Refining a nanobody against a carrier domain-containing protein

The target was a carrier domain-containing protein from Streptomycetaceae, possibly a single domain of it, with this sequence: MGESFVLNAESDEPTPTEARVTAIWAEVLQHDAFGPDDNFFAVGGHSMTATLVTYQLRDEWGVEFPLTLIFEHSTVRELASMIDRAKAEAVDSDTVTG

The binder was a nanobody of 122 residues, numbered sequentially here, and it began as: EVQLVESGGGLVQPGGSLTLSCAASGSTSSIIAMAWYRQAPGKKRELVAGIDIDGNTKYMDSVKGRFTISRDNAKNSVYLQMNSLRAEDTAVYYCAAFLLYSSGSGGIELYWGQGTLVTVSS

Modelled complex:
Amino acid sequence: MGESFVLNAESDEPTPTEARVTAIWAEVLQHDAFGPDDNFFAVGGHSMTATLVTYQLRDEWGVEFPLTLIFEHSTVRELASMIDRAKAEAVDSDTVTG
Amino acid sequence: EVQLVESGGGLVQPGGSLTLSCAASGSTSSIIAMAWYRQAPGKKRELVAGIDIDGNTKYMDSVKGRFTISRDNAKNSVYLQMNSLRAEDTAVYYCAAFLLYSSGSGGIELYWGQGTLVTVSS
């Protein structure tokens, strides 16, 4: 039990990627009644909305995502983690303008 | 590669109805979904309705109950039945096709038609 009882503000804040994935889901599903660990399909998602989300993720980050991604990583947290790993491979992160 | 040809746009009175059609040609076997988007002057292009190859649909909230998307898989065509039209539905309507890009690990590519104008005005 020696764990800290301090709730670290960093642990409560969404990462920038989580915030953007959340915004994309909210736009596609047309509601925001979900958290980062909610399953996409439990909050109104289905194959058509999965297609839309997958396209918007590609459009947002320029990284190819297979359609199966959201079926395999069905939460905002999981998707954001995958995207952050893909971004870490990108050299363009230090480019000031496109 | 696909090409999309929209038709059915025009001038219609408030409360009226219009049916938009979109025919896809080319490499159509890769299409996994089709959709209608619209763009009003000064606004960004927005999804109106989409339908995938299994028949699942998504509508923007402002058109639910008024618009119906349907598809004819044999003709690679998608239709948008627009009822109870309002002035705010005035826009250029674009057909879009979502293709699965490359074998299994690719992303989704989006192809656009050239658009068909719908004007709702008395």

The site was largely helical. It centred on the target's Ser47, Met48, Thr51, Leu52 and Tyr55, with Arg58 and neighbouring loops around them. The nanobody's CDR2 made hydrogen bonds at the Ser47 end, while CDR3 lay against the Tyr55 end. All the structures and binding changes that follow were computed, and none was measured.

The first candidate combined G50K and Y59D in CDR2, where Gly50 grazed the target's Met48 and Tyr59 grazed its Gln30. It ranked far lower than the starting design and could not be placed reliably on the target. Lysine may have been too large for a glycine's space, though the new aspartate could also have been responsible.

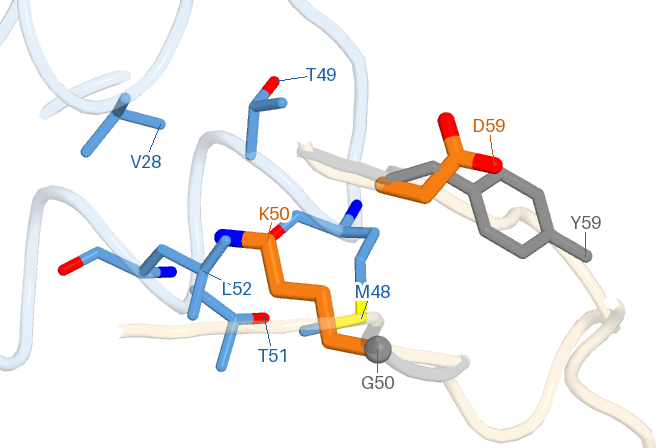
G50K and Y59D with target Met48, Thr49 and Leu52, showing old side chains in gray, new ones in orange and target residues in blue. Dashes in these pictures mark polar contacts in a single prediction; the description keeps to bonds found in a majority of the models.

Next came K58F with I108G. The binder's Lys58 hydrogen-bonded to the backbone of target Val28 and Leu29 and leaned on Thr49 and Leu52, while Ile108 rested on target Thr51, Thr54 and Tyr55. The pair was predicted to diminish binding. No dependable structure emerged, but phenylalanine cannot make lysine's side-chain hydrogen bonds, and glycine offers almost nothing to pack.

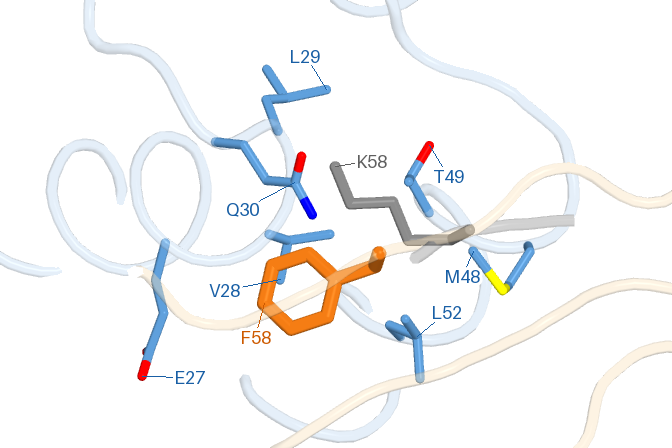
K58F beside target Val28, Leu29, Thr49 and Leu52.

I32M and S105A altered Ile32 in CDR1, which sat against target Thr51, and Ser105 in CDR3, which brushed target Glu64 and Pro66. A large drop in affinity was expected, and the binding mode was unresolved. Such modest contacts did not explain so large a loss.

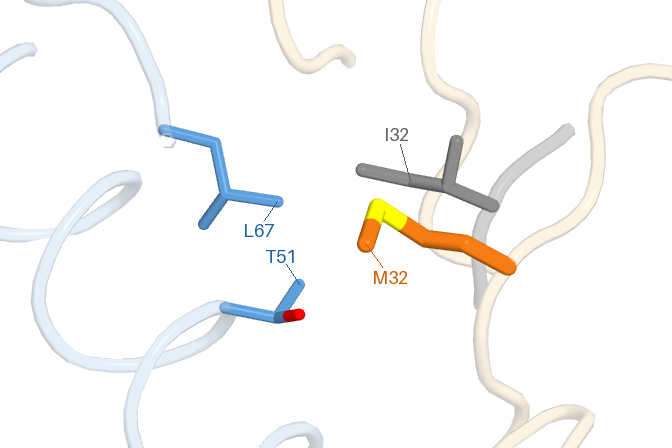
I32M near target Thr51 and Leu67.

Another candidate paired I51G with K58E. The binder's Ile51 only skimmed target Met48, whereas Lys58 reached the backbone of target Val28 and Leu29. This one ranked lower, with no convincing placement. Glutamate is a poor partner for backbone carbonyls, and glycine may have loosened CDR2.

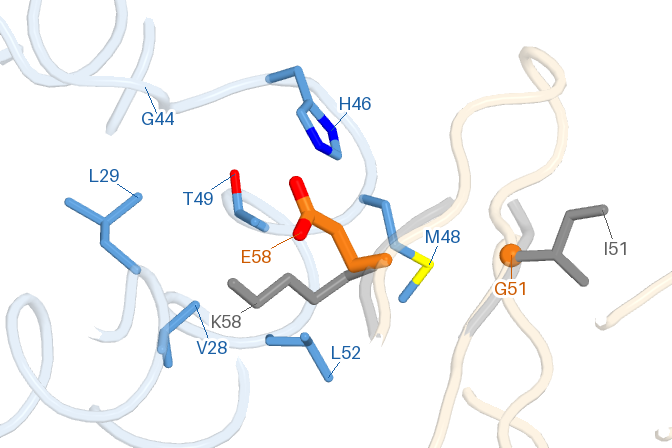
K58E and I51G with target Val28, Leu29 and Met48.

N56D was then tried with I108G. In CDR2, Asn56 hydrogen-bonded to target Ser47, and in CDR3, Ile108 covered target Thr51, Thr54 and Tyr55. These replacements were predicted to diminish binding sharply, leaving the complex ill defined. Besides the lost packing, a second negative charge near the binder's own Asp52 may have been costly.

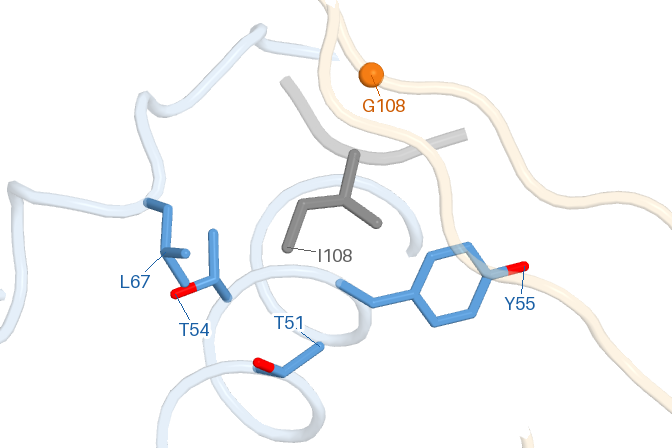
I108G against target Thr51, Thr54 and Tyr55.

F98I and G107L both fell in CDR3. Phe98 lay across target Thr51, Leu52 and Tyr55, and Gly107 just reached target Phe65. The candidate ranked far lower than the start, still the running best, and had no trustworthy pose. Losing a broad ring at the centre of the site was a plausible cause, although neither replacement was tested alone.

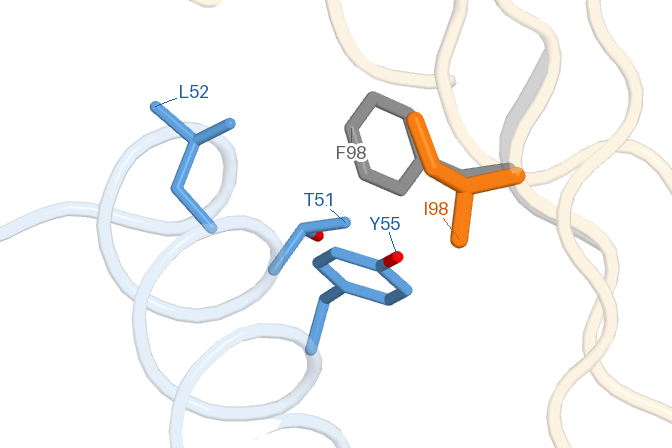
F98I facing target Thr51, Leu52 and Tyr55.

G107I arrived with L110D, changing the glycine that grazed target Phe65 and a CDR3 leucine that rested on target Tyr55. The pair was predicted to boost binding and became the running best. Ile107 now packed against target Glu64, Phe65 and Pro66, while Asp110 kept the Tyr55 contact and formed a salt bridge with target Arg58. Either the added packing or the charge pairing could have helped.

Elsewhere, the binder's Tyr37 met target Tyr55 and its Lys58 settled against target Leu29. Less favourably, its Lys44 approached the similarly charged target Arg20, its Ala33 left target Met48, and its Asp52 lost the hydrogen bonds to target Ser47 and Met48.

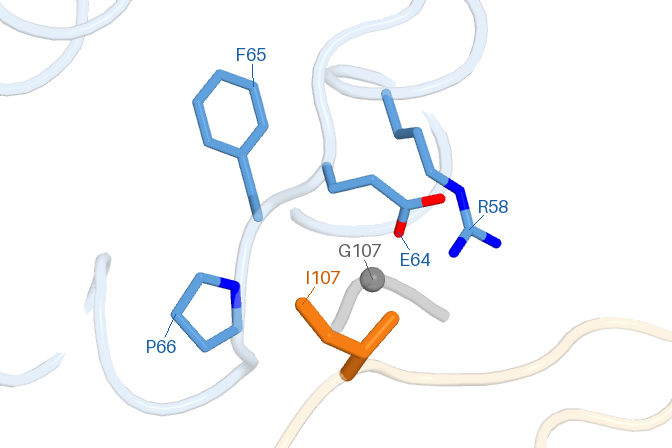
G107I beside target Glu64, Phe65 and Pro66.

On that background came I51Y and G106I. The binder's Ile51 lightly touched target Met48, and Gly106 in CDR3 shared a backbone-to-backbone hydrogen bond with target Leu67. The combination was expected to reduce affinity greatly, and its placement was uncertain. A branched residue may have resisted the backbone shape that glycine allowed, or tyrosine may have crowded CDR2.

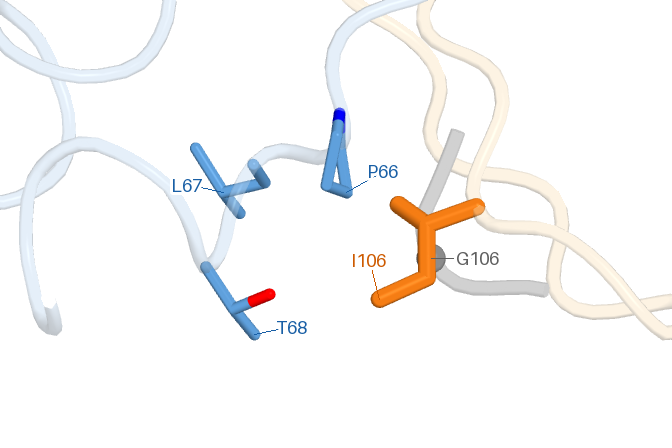
G106I next to target Pro66, Leu67 and Thr68.

G50M was a single replacement, at the CDR2 glycine that grazed target Met48. It ranked far below the running best and gave no reliable complex. Taken with the earlier lysine candidate, this suggested that there was no room for a long side chain here, charged or not.

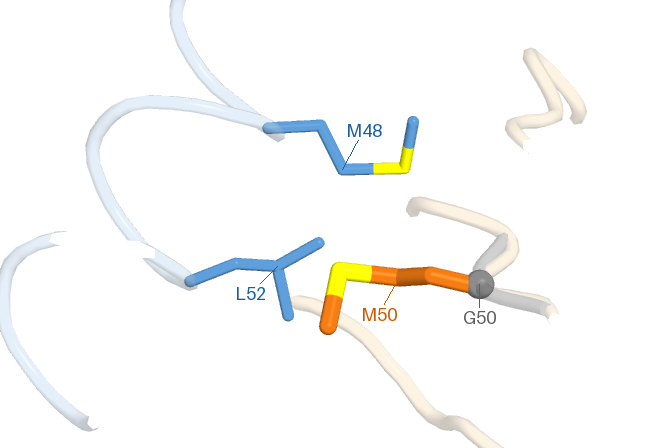
G50M near target Met48 and Leu52.

K58F and I108G then returned on the newer background. Here the binder's Lys58 hydrogen-bonded to the backbone of target Leu29 and touched Leu29, Gln30, Met48 and Thr49. Its Ile108 lay on target Thr51, Thr54 and Leu67, with a backbone hydrogen bond to Arg58. Binding was predicted to diminish steeply, again without a clear pose. The likely costs were lost packing at 108 or an ill-fitting ring at 58.

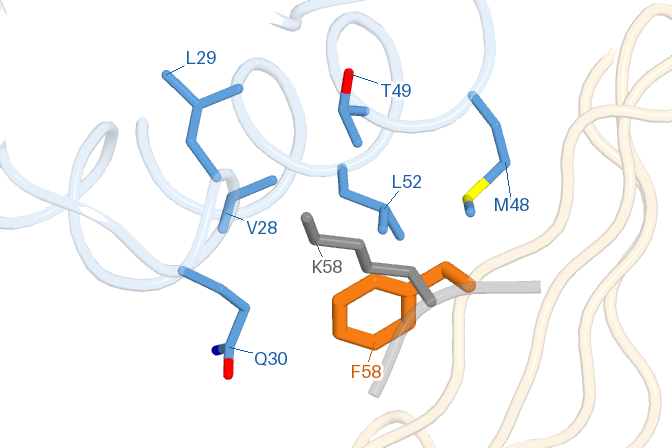
K58F among target Leu29, Gln30, Met48 and Thr49.

I51L and I108L exchanged isoleucines for their isomer, one skimming target Met48 and the other lying on target Thr51, Thr54 and Leu67. This candidate ranked higher, and both replacements were carried forward. Leu51 still hardly met the target. Leu108 traded target Leu67 for Tyr55 and kept its other contacts. The binder's Ala33 returned to target Met48, and its Asp52 regained the hydrogen bonds to Ser47 and the Met48 backbone. Shifting a side-chain branch at either position may have let the nanobody seat more snugly.

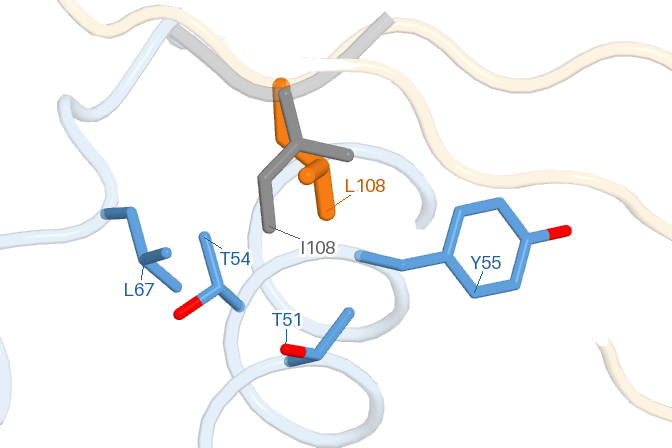
I108L with target Thr51, Thr54, Tyr55 and Leu67.

D52L and Y59Q followed. The binder's Asp52 made those hydrogen bonds and also pressed on target Met48, while Tyr59 brushed target Gln30. The pair was expected to reduce affinity severely, and no firm structure resulted. Leucine's side chain cannot accept hydrogen bonds, which made it the likelier cause.

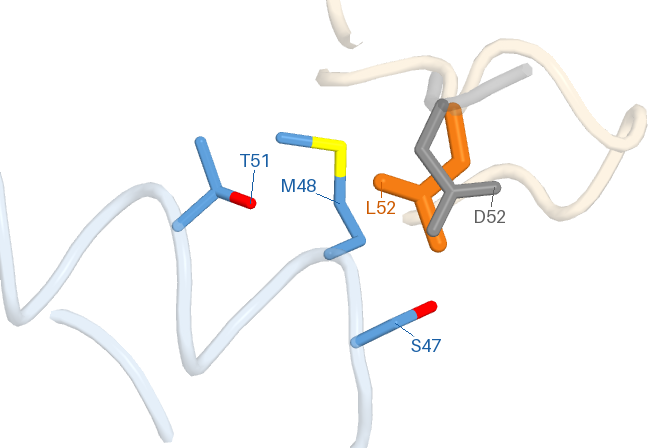
D52L beside target Ser47, Met48 and Thr51.

K58A, on its own, shortened the lysine that hydrogen-bonded to the backbone of target Leu29 and lay against Leu29, Gln30 and Thr49. It was expected to enhance affinity, and it joined the running best. Ala58 made only glancing contact with target Met48, Thr49 and Leu52, while the framework's Tyr37 gained packing on Leu52. The lysine's hydrogen bond was evidently dispensable. A small residue perhaps allowed a closer fit than lysine, phenylalanine or glutamate, though the latter two were never tried alone.

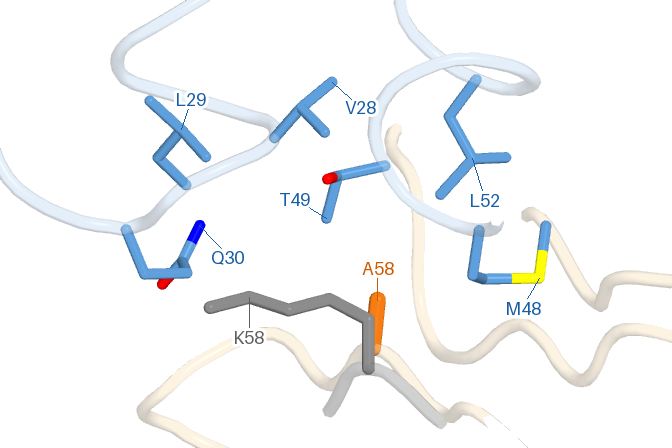
K58A with target Leu29, Met48, Thr49 and Leu52.

The next candidate carried A35L and D52F. Ala35 in CDR1 just reached target Leu52, and Asp52 held target Ser47 and the Met48 backbone. It ranked far lower and could not be positioned with confidence. Both replacements added bulk that may not have fitted, and phenylalanine also removed the hydrogen-bonding carboxylate.

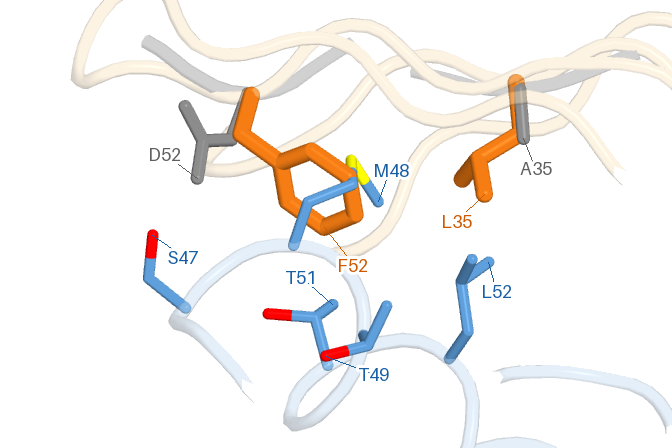
D52F and A35L facing target Ser47, Met48 and Leu52.

D52E and L100Q lengthened the aspartate bonded to target Ser47 and Met48, and put a polar residue where Leu100 in CDR3 skimmed target Leu67. A large loss of binding was predicted, with no settled pose. Since glutamate keeps the charge, aspartate's shorter reach may have mattered, although the glutamine could have contributed.

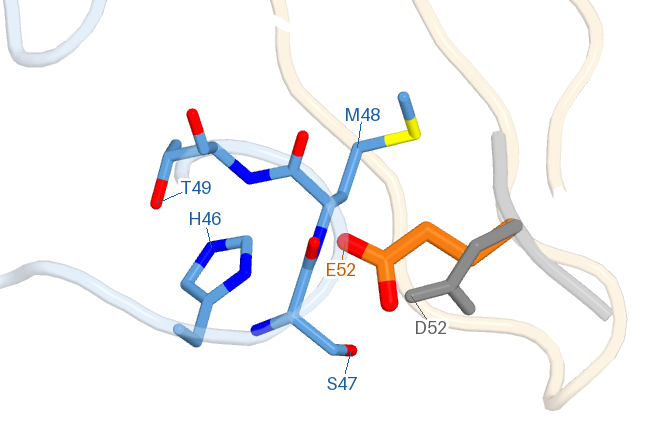
D52E near target His46, Ser47 and Met48.

I107G and L108G removed neighbouring CDR3 side chains. Ile107 covered target Glu64, Phe65 and Pro66, and Leu108 sat on target Thr51 and Thr54, its backbone bonded to Arg58. This candidate ranked far below the running best and lacked a credible placement. The glycines probably gave up packing and made the loop more flexible.

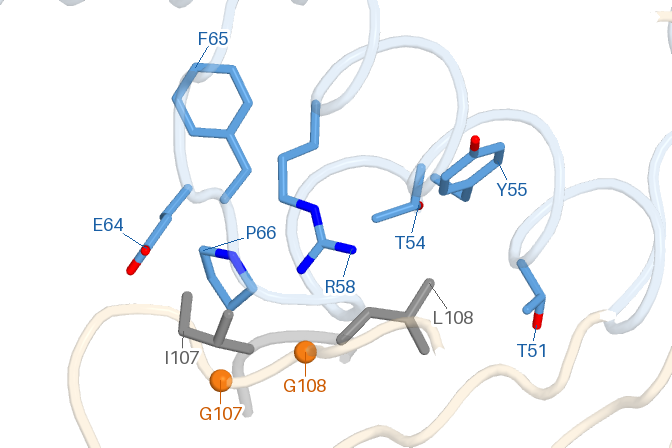
L108G and I107G with target Thr51, Thr54, Phe65 and Pro66.

The best design overall therefore carried I51L, K58A, G107I, I108L and L110D. It ranked far higher than the start, and its interface was predicted with moderate confidence. Its sequence was: EVQLVESGGGLVQPGGSLTLSCAASGSTSSIIAMAWYRQAPGKKRELVAGLDIDGNTAYMDSVKGRFTISRDNAKNSVYLQMNSLRAEDTAVYYCAAFLLYSSGSGILEDYWGQGTLVTVSS

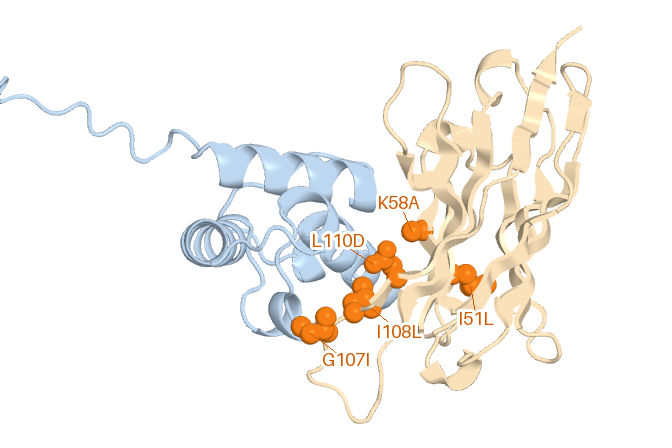
The whole final complex, with the target in pale blue, the binder in pale orange and the side chains that differ from the start as orange spheres.

So what did this target want from a binder? Around its Ser47 and Met48, the predictions favoured short polar side chains, the binder's Asp52 and Asn56, with small residues nearby at 50 and 58 and leucine at 51. Along the target's Thr51, Leu52, Thr54 and Tyr55, they favoured aromatic and aliphatic cover from Phe98 and Leu108, supported by the framework's Tyr37, Leu47 and Trp112. At the far end, they favoured a hydrophobic residue at 107 against the target's Phe65 loop, glycine at 106 to pair with the backbone of target Leu67, and aspartate at 110 opposite target Arg58.

The predictions argued against long side chains at binder position 50, any of the tested substitutes for Asp52, and glycine at 108. Because most replacements came in pairs, the firmest lessons were those tested alone: glycine over methionine at 50, and alanine over lysine at 58.